# A nanobody against an SCP2 domain-containing protein

The target is an SCP2 domain-containing protein from a Gammaproteobacteria bacterium.

Target sequence: MIKGAFKLARITSSLLMLKASLQNPFVLRQLEILLNKLINDQPQLQPHLDGLQERFLNIQVHGLNLDWHVSASGQQLFINPGLHPEGVCTIHVHTSQMPGAFIKGNQNRYINVEGDFVTALHLQGLFQNLNFKIYPLLIKTIGQIPATAVVQTATAISEHLSLMKEKVTDYAVTAMNNR

Starting nanobody, numbered sequentially rather than by an antibody scheme: QVQLQESGGGLVAAGGSLRLSCAASGNVDSIFVYGWYRQAPGKERELVASISSDGITYYADSVKGRFTISRDNAKNTVYLAMASLKPEDTAVYYCAARRRGYGGYYGRDRRRYDYWGQGTQVTVSS

Here is the predicted structure of the unmutated complex.
């Protein structure tokens, strides 16, 4: 009884800390600084920043009320809390398990993409080569729990977009060949 | 199906204020974004302001600092508070709503709105 109450209290506190960290504008600014440094050190990523110009891309984690939007202006990427009403794309992240499993990163995630798929592919292109190098720096910047959630979520989104890209390419080739 | 009913338009002197209201009815739980558009005579309809279900707002540059969009989820009503009105704000103002997307994805801009009100006239005299 008492140990179960302490475990639930720790899970609840960890979820509140995750939410407070990932929706805090100051924390998001530190994440932006890190990401922009890594992106700008790699000129091959510049076309993806160009593809995000003047567009908003929404990311919504259902069940946890964790929402963000991503945009680019100039040569800088921006990450802000909440869903932008002028977003051209929304990436939906669904979890089928308890929120505590999301914190631990051992939960299957279901991804749906709504809207402009090409904008989503540009976001994927920015993060494809950041995963291994970014994780230790993320831990130092935003803490281990938020860093793990970010990396695992970004990985799940990237894997889903790769599958969608493959299906879209196969459809386009089939349609052209049936002409 | 969603119905949108605007109110609050009228004639006002330059420098004055008005508050437009848009009451939504029907399947309102499906709405992700409310927006206000306006159309002056001989001009294309333009987005004035929009607000998402999270309360994030967007304003056209021409109205920033003068107009405020807000929503009351309990009443399913969206407001446009207009201050420091100018003659160039004269237009028919339309309330619009966009559903949460389960219509798949497209290679084009997803900012199109699914539902529209009939419009309310705002006239600002010099």
């Amino acid at each position: 009884m008492i140990k179960g109450a302490f475990k639930l209290a720790r899970i609840t506190s960890s979820l509140l800390m995750l939410k407070a960290s990932l929706q805090n504008p100051f924390v998001l600014r530190q994440l932006e600084i890190l990401l922009n440094k890594l992106i700008n050190d790699q000129p091959q990523l510049q076309p993806h920043l160009d593809g995000l110009q003047e567009r908003f891309l929404n990311i919504q984690v259902h069940g946890l009320n964790l929402d963000w939007h991503v945009s680019a202006s100039g040569q800088q990427l921006f990450i802000n809390p909440g869903l932008h009403p002028e977003g051209v794309c929304t990436i939906h992240v669904h979890t089928s398990q308890m929120p505590g499993a999301f914190i631990k990163g051992n939960q299957n995630r279901y991804i749906n993409v709504e809207g402009d798929f090409v904008t989503a592919l540009h976001l994927q292109g920015l993060f494809q080569n950041l995963n291994f190098k970014i994780y230790p720096l993320l831990i130092k910047t935003i803490g281990q729990i938020p860093a793990t959630a970010v990396v695992q979520t970004a990985t799940a989104i990237s894997e889903h977009l790769s599958l969608m890209k493959e299906k879209v390419t196969d459809y386009a080739v089939t349609a052209m060949n049936n002409r | 199906q969603v119905q949108l009913q605007e109110s609050g338009g009228g004639l006002v002197a330059a420098g004055g204020s008005l508050r437009l209201s848009c009451a939504a009815s029907g399947n309102v739980d499906s709405i992700f974004v409310y927006g206000w558009y306006r159309q002056a005579p001989g001009k294309e309809r333009e987005l004035v302001a929009s607000i998402s279900s999270d309360g994030i707002t967007y304003y056209a540059d021409s109205v920033k600092g003068r107009f405020t969009i807000s929503r009351d989820n309990a009443k399913n009503t969206v407001y446009l508070a207009m201050a420091s009105l100018k003659p160039e704000d004269t237009a028919v103002y339309y309330c619009a709503a966009r559903r949460r997307g389960y219509g798949g994805y497209y290679g084009r801009d997803r900012r199109r709105y699914d539902y529209w009100g009939q419009g309310t006239q705002v006239t600002v005299s010099s």

All structures and effects described here are computed predictions, and none has been checked by experiment.

## CDR2 and CDR3 at the target surface

Round 1 introduces D54E and G107Y into the starting nanobody, the first template, and the variant's predicted grip on the target is far looser than before. In the template, Asp54 of CDR2 rests against target Gly82 and Leu83 and hydrogen-bonds to the Leu83 backbone, despite lying near the like charge of target Asp67. Gly107 of CDR3 has no lasting contact. Glutamate keeps the charge and adds length, which may spoil a close fit, but the variant cannot be placed reliably on the target, so its contacts are unknown.

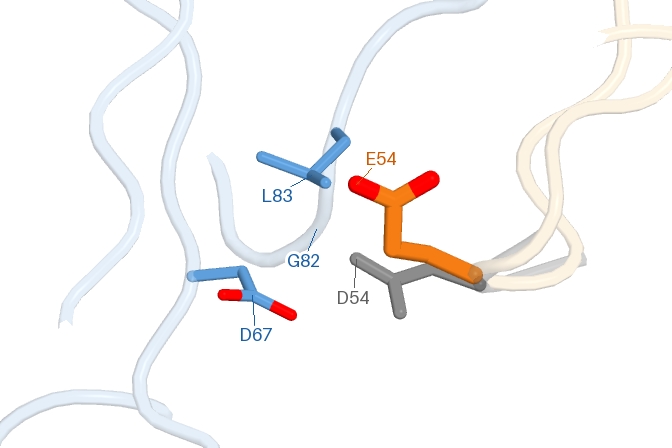
D54E overlaid on the template's pose, with the old side chain in gray, the new one in orange and target Asp67, Gly82 and Leu83 in blue. Throughout, dashed lines are the polar contacts of just the one model drawn; the text goes by what most predictions agree on, which may be fewer bonds.

In round 2, predicted binding with S52T and Y105S worsens sharply. Binder Ser52 hydrogen-bonds to the backbone of target Leu83 and touches Pro85, while binder Tyr105 lies against target Met164 and Val168. No dependable complex emerges for the variant. Threonine's extra methyl may crowd the first site, and serine may be too small to cover the second.

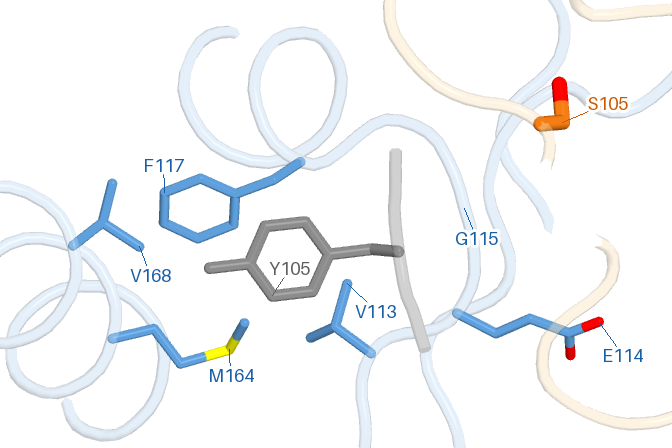
Y105S on the template's pose, with target Val113, Glu114, Gly115, Phe117, Met164 and Val168.

In round 3, computed affinity after S53T and G107Y stands far below that of the template. Neither Ser53 in CDR2 nor Gly107 in CDR3 touches the target consistently, and the variant has no settled placement, so the contacts do not explain the loss.

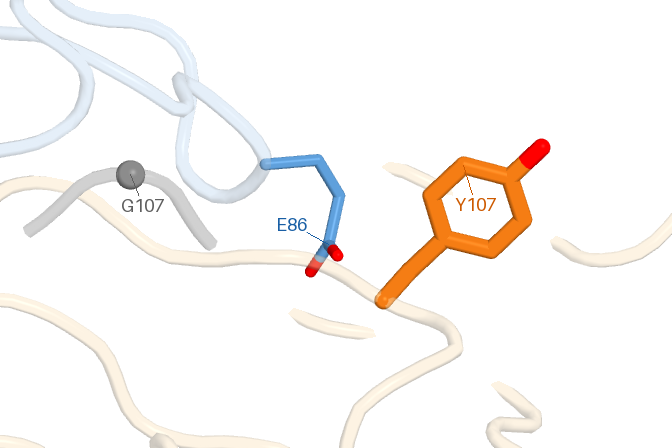
G107Y on the template's pose, with target Glu86.

## Around the target's Gly82–Glu86 loop

If the binder undergoes V33A, R98K and G107Y, as in round 4, its complex with the target is expected to form far more readily. This variant becomes the template. Ala33 in CDR1 touches target Pro85 as valine did, and Lys98 in CDR3 keeps arginine's hydrogen bond to the Pro85 backbone. Binder Tyr107 now lies against target Phe117 and Val168, nonpolar partners that suit an aromatic ring. Binder Phe32 also gains contact with target Pro85, and binder Arg111 with target Val88. Since G107Y also features in rounds 1 and 3, any benefit from it seems to depend on the accompanying mutations, and none of the three can be credited alone.

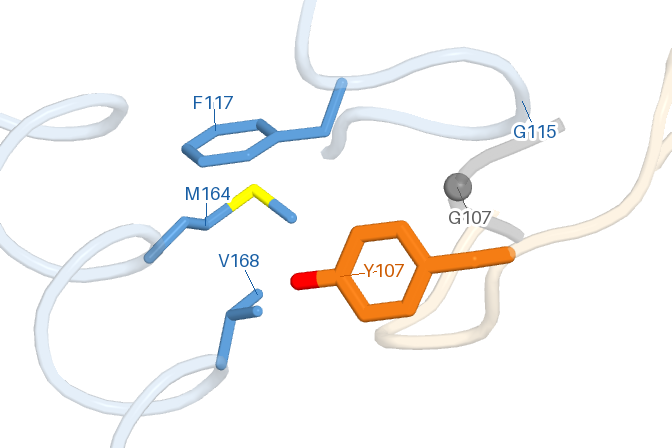
G107Y with target Gly115, Phe117, Met164 and Val168, the old binder overlaid on the new pose.

Following D54Y, T57N and Y58W in round 5, the nanobody is predicted to bind much more weakly. All three sites are in CDR2. Asp54 bonds to the backbone of target Leu83, Thr57 grazes target His84, and Tyr58 lies against target Phe56, His84 and Glu86. The variant finds no convincing position. Tyrosine removes the like charge near target Asp67, but two enlarged side chains may be more than this surface can accommodate.

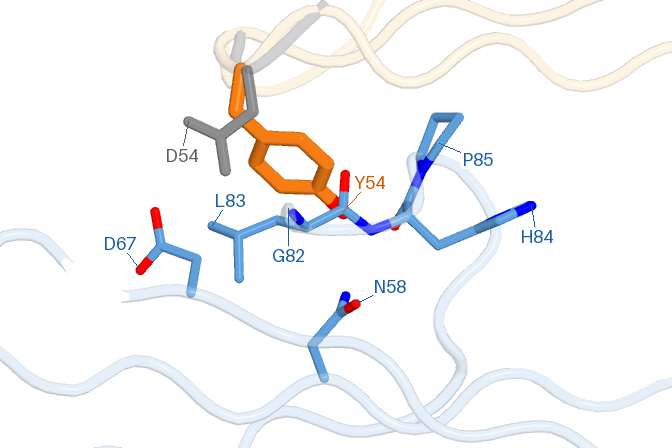
D54Y on the template's pose, with target Asn58, Asp67 and Gly82 through Pro85.

In the model for round 6, I56S and G104Y appear to leave the nanobody far worse at binding the target. Ile56 in CDR2 spans target Gly82 through Pro85, whereas Gly104 in CDR3 only brushes target Asn112 and Val113. The new contacts cannot be assigned. Serine plausibly gives up the broad nonpolar cover of isoleucine, and tyrosine may restrict a loop that relies on glycine's flexibility.

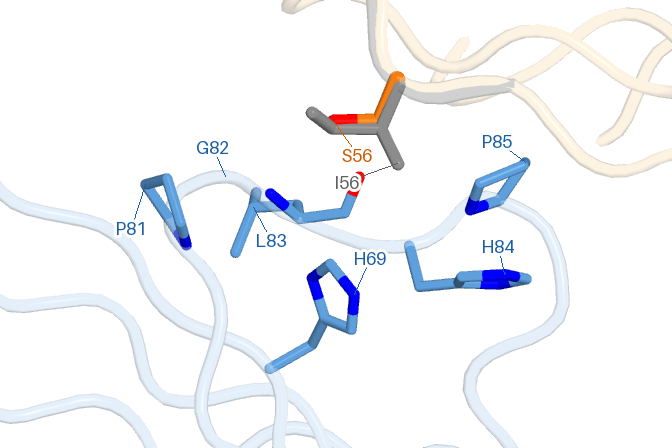
I56S on the template's pose, with target His69 and Pro81 through Pro85.

Round 7 pairs D54E with Y107G, and the variant's modelled grip is much looser than the template's. No trustworthy arrangement is found. Glycine removes the ring that meets target Phe117 and Val168, while glutamate may displace the hydrogen bond to target Leu83. D54E has now accompanied a loss with either residue at binder position 107, which suggests that the shorter aspartate fits better.

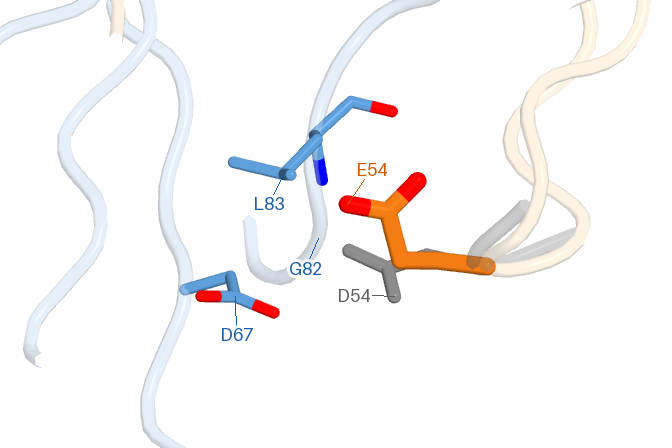
D54E on the template's pose, beside target Asp67, Gly82 and Leu83.

## CDR3 and the target's Asn112–Phe117 stretch

In round 8, predicted binding with G104Y, Y107G and D109N worsens greatly. Of these CDR3 residues, only Tyr107 has substantial contacts in the template. Gly104 skims target Asn112 and Val113, and Asp109 has no regular partner. The variant's placement is uncertain, but a tyrosine added at 104 does not seem to make up for the one removed at 107.

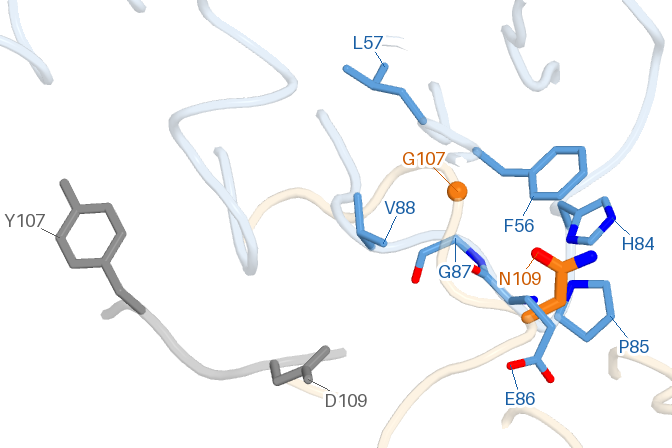
Y107G and D109N on the template's pose, with target Phe56, Leu57 and His84 through Val88.

In round 9, computed affinity after G101S and D109G stands above that of the template, and both mutations are carried forward. Where binder Gly101 only grazed target Glu114, Ser101 hydrogen-bonds to it and also makes a backbone hydrogen bond with target His92. Binder Gly109 lightly touches target Val88 and Asp116. A small hydroxyl suits a carboxylate, and removing an aspartate may ease repulsion from this acidic region, so either mutation could contribute.

The surrounding contacts shift too. Binder Ile56 reaches target His69, binder Tyr102 meets target His62, and the backbone of binder Tyr105 pairs with that of target Gly115. Binder Arg110 loses its salt bridge to target Glu114, and both it and binder Arg111 ease away from target Val88.

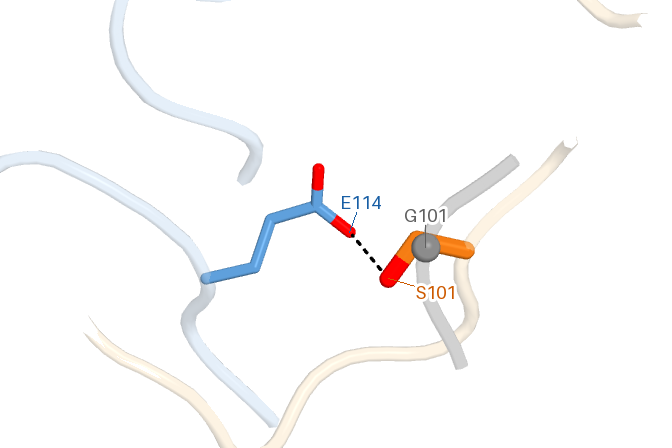
G101S beside target Glu114.

If the new template undergoes Y107G and G109Y, as in round 10, its complex is expected to form far less readily. In this template, Tyr107 rests on target Gly115 and shares a backbone-to-backbone hydrogen bond with it, whereas Gly107 holds no steady contact. Binder Tyr109 gains contact with target Asp116 and binder Ser101 settles against target Glu114, but binder Ile56 leaves target His69. The relocated ring apparently cannot replace what is lost at Gly115.

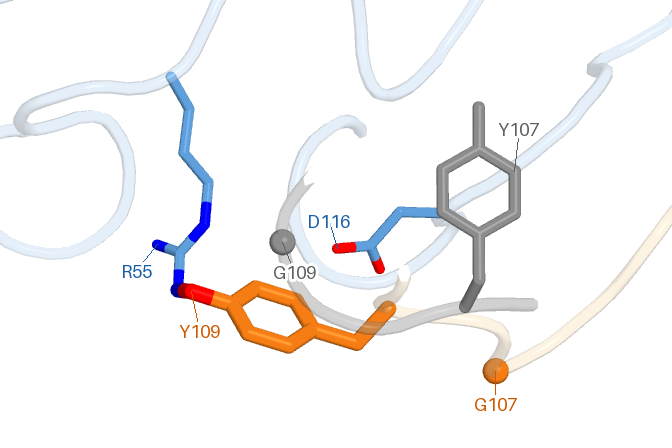
Y107G and G109Y with target Arg55 and Asp116, the old binder overlaid on the new pose.

Following I56N, G104N and Y107L in round 11, the nanobody is predicted to bind far more weakly. Binder Asn56 hydrogen-bonds to the backbones of target Pro81 and Leu83 and still touches Gly82 and Leu83, but lacks isoleucine's contacts with His69, His84 and Pro85. In CDR3, the backbone partner of position 104 moves from target Val113 to Gly115, and that of position 107 from Gly115 to Val118. Binder Tyr105 loses its bond to target Gly115, and binder Tyr106 leaves target Phe117, although binder residues 101, 102 and 105 find other contacts. The loop seems to slip out of register, and new hydrogen bonds evidently do not guarantee a better design.

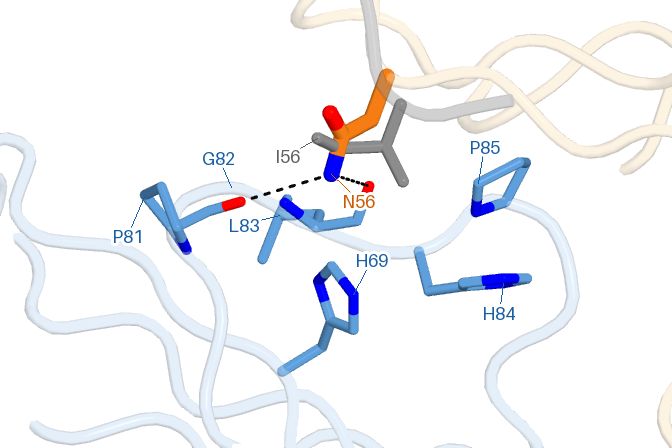
I56N with target His69 and Pro81 through Pro85.

As modelled in round 12, Y58E, Y102G and Y107F appear to leave the nanobody much worse at binding. In the template, Tyr58 lies against target His84 and Glu86, Tyr102 against target His62, and Tyr107 against target Gly115. The variant has no clear binding mode. A glutamate beside target Glu86 invites repulsion and glycine removes a whole ring, so the milder loss of a hydroxyl at 107 cannot be judged separately.

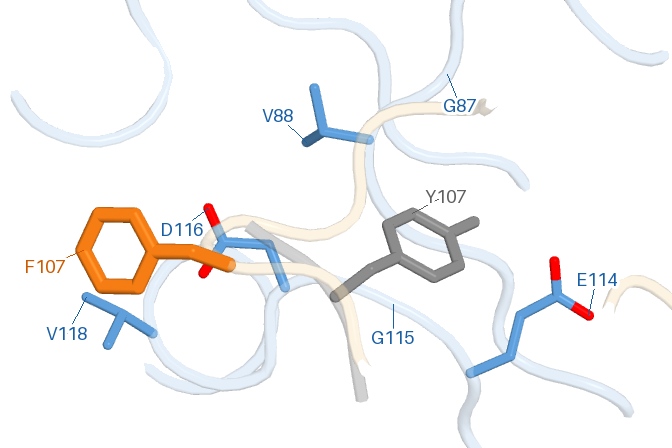
Y107F on the template's pose, with target Gly87, Val88, Glu114 through Asp116 and Val118.

## Target Glu86 and its neighbours

Round 13 brings Y58W and Y113W, and the variant's predicted grip is far looser than before. Binder Trp58 keeps the contacts with target His84 and Glu86. In CDR3, however, Tyr113 hydrogen-bonds to target Glu86, while Trp113 hardly reaches it. Binder Tyr105 trades its bond to target Gly115 for contact with Met164, binder Tyr106 moves from target Phe117 to Gly115, and binder Tyr107 no longer rests on Gly115. The missing hydroxyl at 113 is a plausible cause, though the bulk of Trp58 and the rearranged loop may also matter.

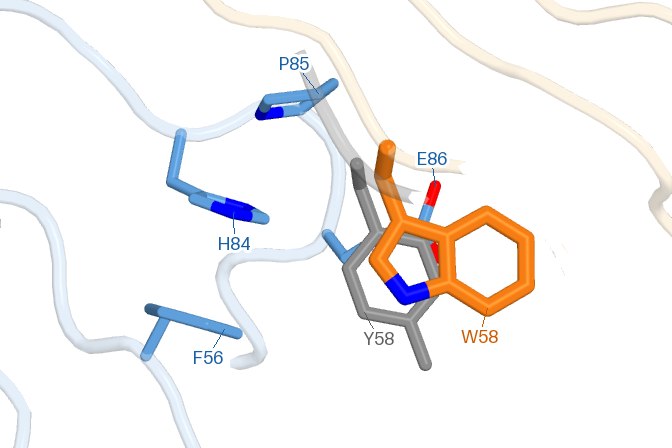
Y58W with target Phe56, His84, Pro85 and Glu86.

In round 14, computed binding with S52I and Y106N worsens steeply, and no reliable complex is obtained. An isoleucine side chain cannot offer the hydrogen bond that binder Ser52 makes to the target Leu83 backbone, and like threonine it may crowd target Pro85. Asparagine, meanwhile, lacks the ring that binder Tyr106 sets against target Phe117.

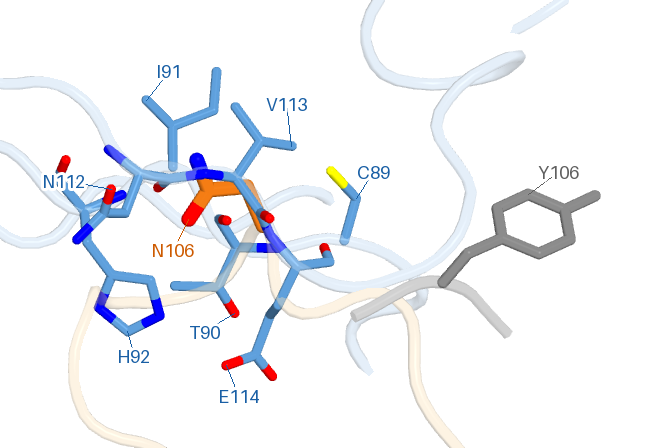
Y106N on the template's pose, with target Cys89 through His92 and Asn112 through Glu114.

In round 15, predicted affinity after S52D, S101G and Y107G stands far below the template's. The variant's contacts are unresolved. The two glycines remove the hydroxyl facing target Glu114 and the ring on target Gly115. Aspartate, unlike binder Ser52, normally has no side-chain hydrogen to donate to the backbone of target Leu83.

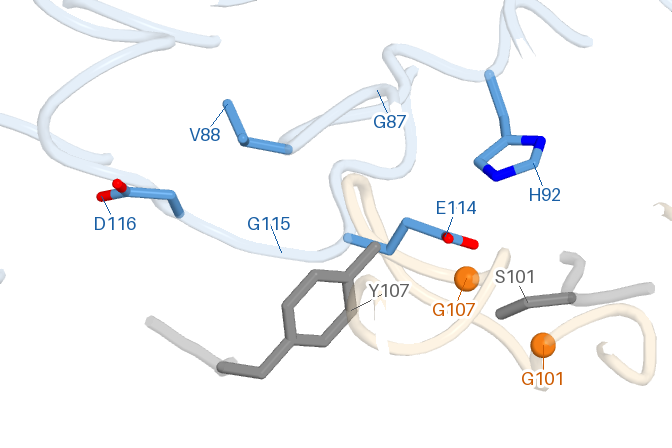
Y107G and S101G on the template's pose, with target Gly87, Val88, His92 and Glu114 through Asp116.

If the binder undergoes S52D, Y107G and G109Y, as in round 16, the complex is expected to form much less readily. The last two mutations already fare poorly in round 10, but there the model still places the binder, and adding S52D removes that confidence. This suggests that a carboxylate is unwelcome where serine meets target Leu83 and Pro85.

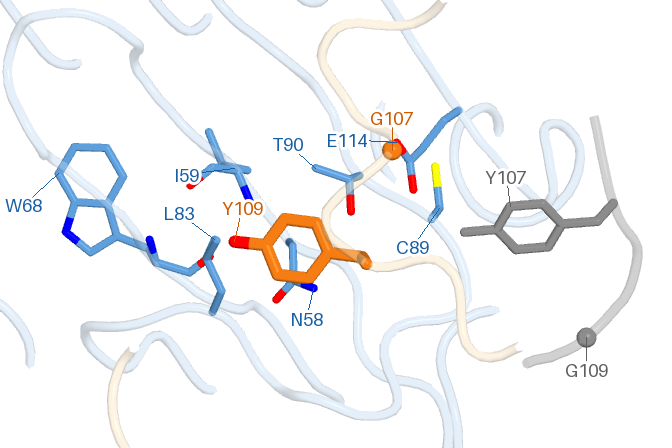
Y107G and G109Y on the template's pose, with target Asn58, Ile59, Trp68, Leu83, Cys89, Thr90 and Glu114.

Following S50R, G103A and R110L in round 17, the nanobody is predicted to bind far more weakly. Ser50 in CDR2 touches target Pro85 and hydrogen-bonds to Glu86. In CDR3, Gly103 only skims target His92 and Asn112 through Glu114, and Arg110 brushes target Glu86 and Val88. The variant cannot be positioned with confidence. Arginine complements the charge of target Glu86, but may be too long for the space serine occupies.

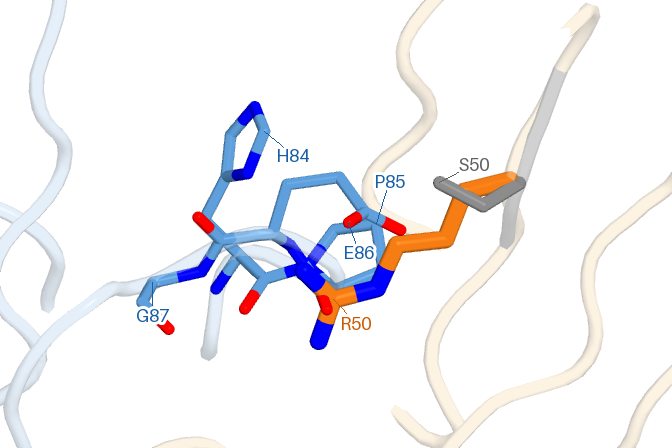
S50R on the template's pose, with target His84 through Gly87.

In the model for round 18, I51R, Y107F and R110S appear to leave the nanobody far worse at binding. Binder Ile51 scarcely meets target Pro85, binder Arg110 is similarly peripheral, and phenylalanine retains the ring that lies on target Gly115. With no credible structure for the complex, these contacts explain little. Position 51 usually points into a nanobody's core, so a charge there might disturb CDR2.

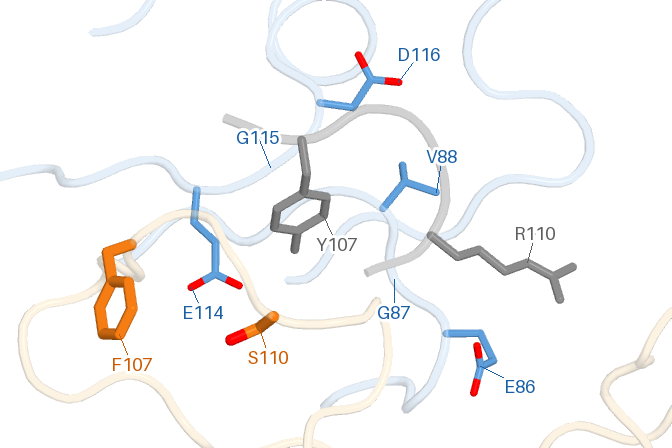
Y107F and R110S on the template's pose, with target Glu86 through Val88 and Glu114 through Asp116.

## The interface as a whole

The best design is the round 9 variant, carrying V33A, R98K, G101S, G107Y and D109G. It is predicted to bind far better than the starting nanobody, and its interface is modelled with moderate confidence.

Final sequence: QVQLQESGGGLVAAGGSLRLSCAASGNVDSIFAYGWYRQAPGKERELVASISSDGITYYADSVKGRFTISRDNAKNTVYLAMASLKPEDTAVYYCAAKRRSYGGYYYRGRRRYDYWGQGTQVTVSS

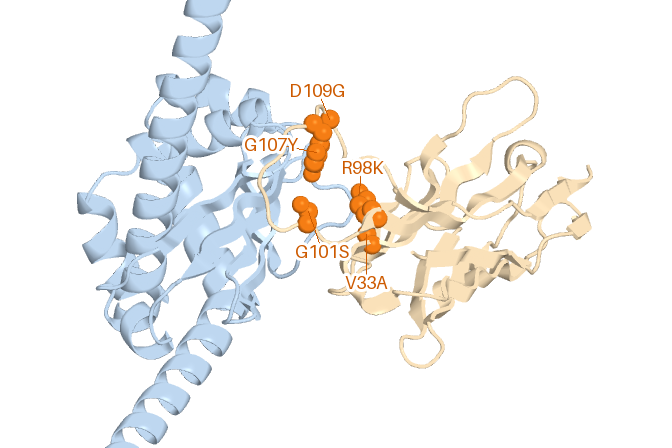
The final complex, with the target in pale blue, the binder in pale orange and the side chains changed from the start as orange spheres.

The predictions favor a binder that holds two parts of this target. On the target's Gly82–Glu86 loop, they favor small hydroxyl side chains at binder positions 50 and 52, a short aspartate at 54, and nonpolar or aromatic cover from binder Phe32, Ala33, Ile56 and Tyr58. Target Glu86 takes hydrogen bonds from binder Ser50 and Tyr113 and a salt bridge from binder Lys98, with framework Leu47 alongside.

Along the target's Asn112–Phe117 stretch, they favor a CDR3 that pairs backbone to backbone through Gly104, Tyr105 and Tyr107. Binder Ser101 bonds to target Glu114, and the rings of binder Tyr102, Tyr106 and Tyr107 cover target His62, Phe117 and Gly115 respectively.

The models disfavor larger or charged replacements for the binder's Ser50 and Ser52, polar residues at 56, an acid at 58, tryptophans at 58 and 113, and the removal of CDR3 tyrosines. Because every round combines mutations, these preferences are inferences about groups of changes more than about single residues.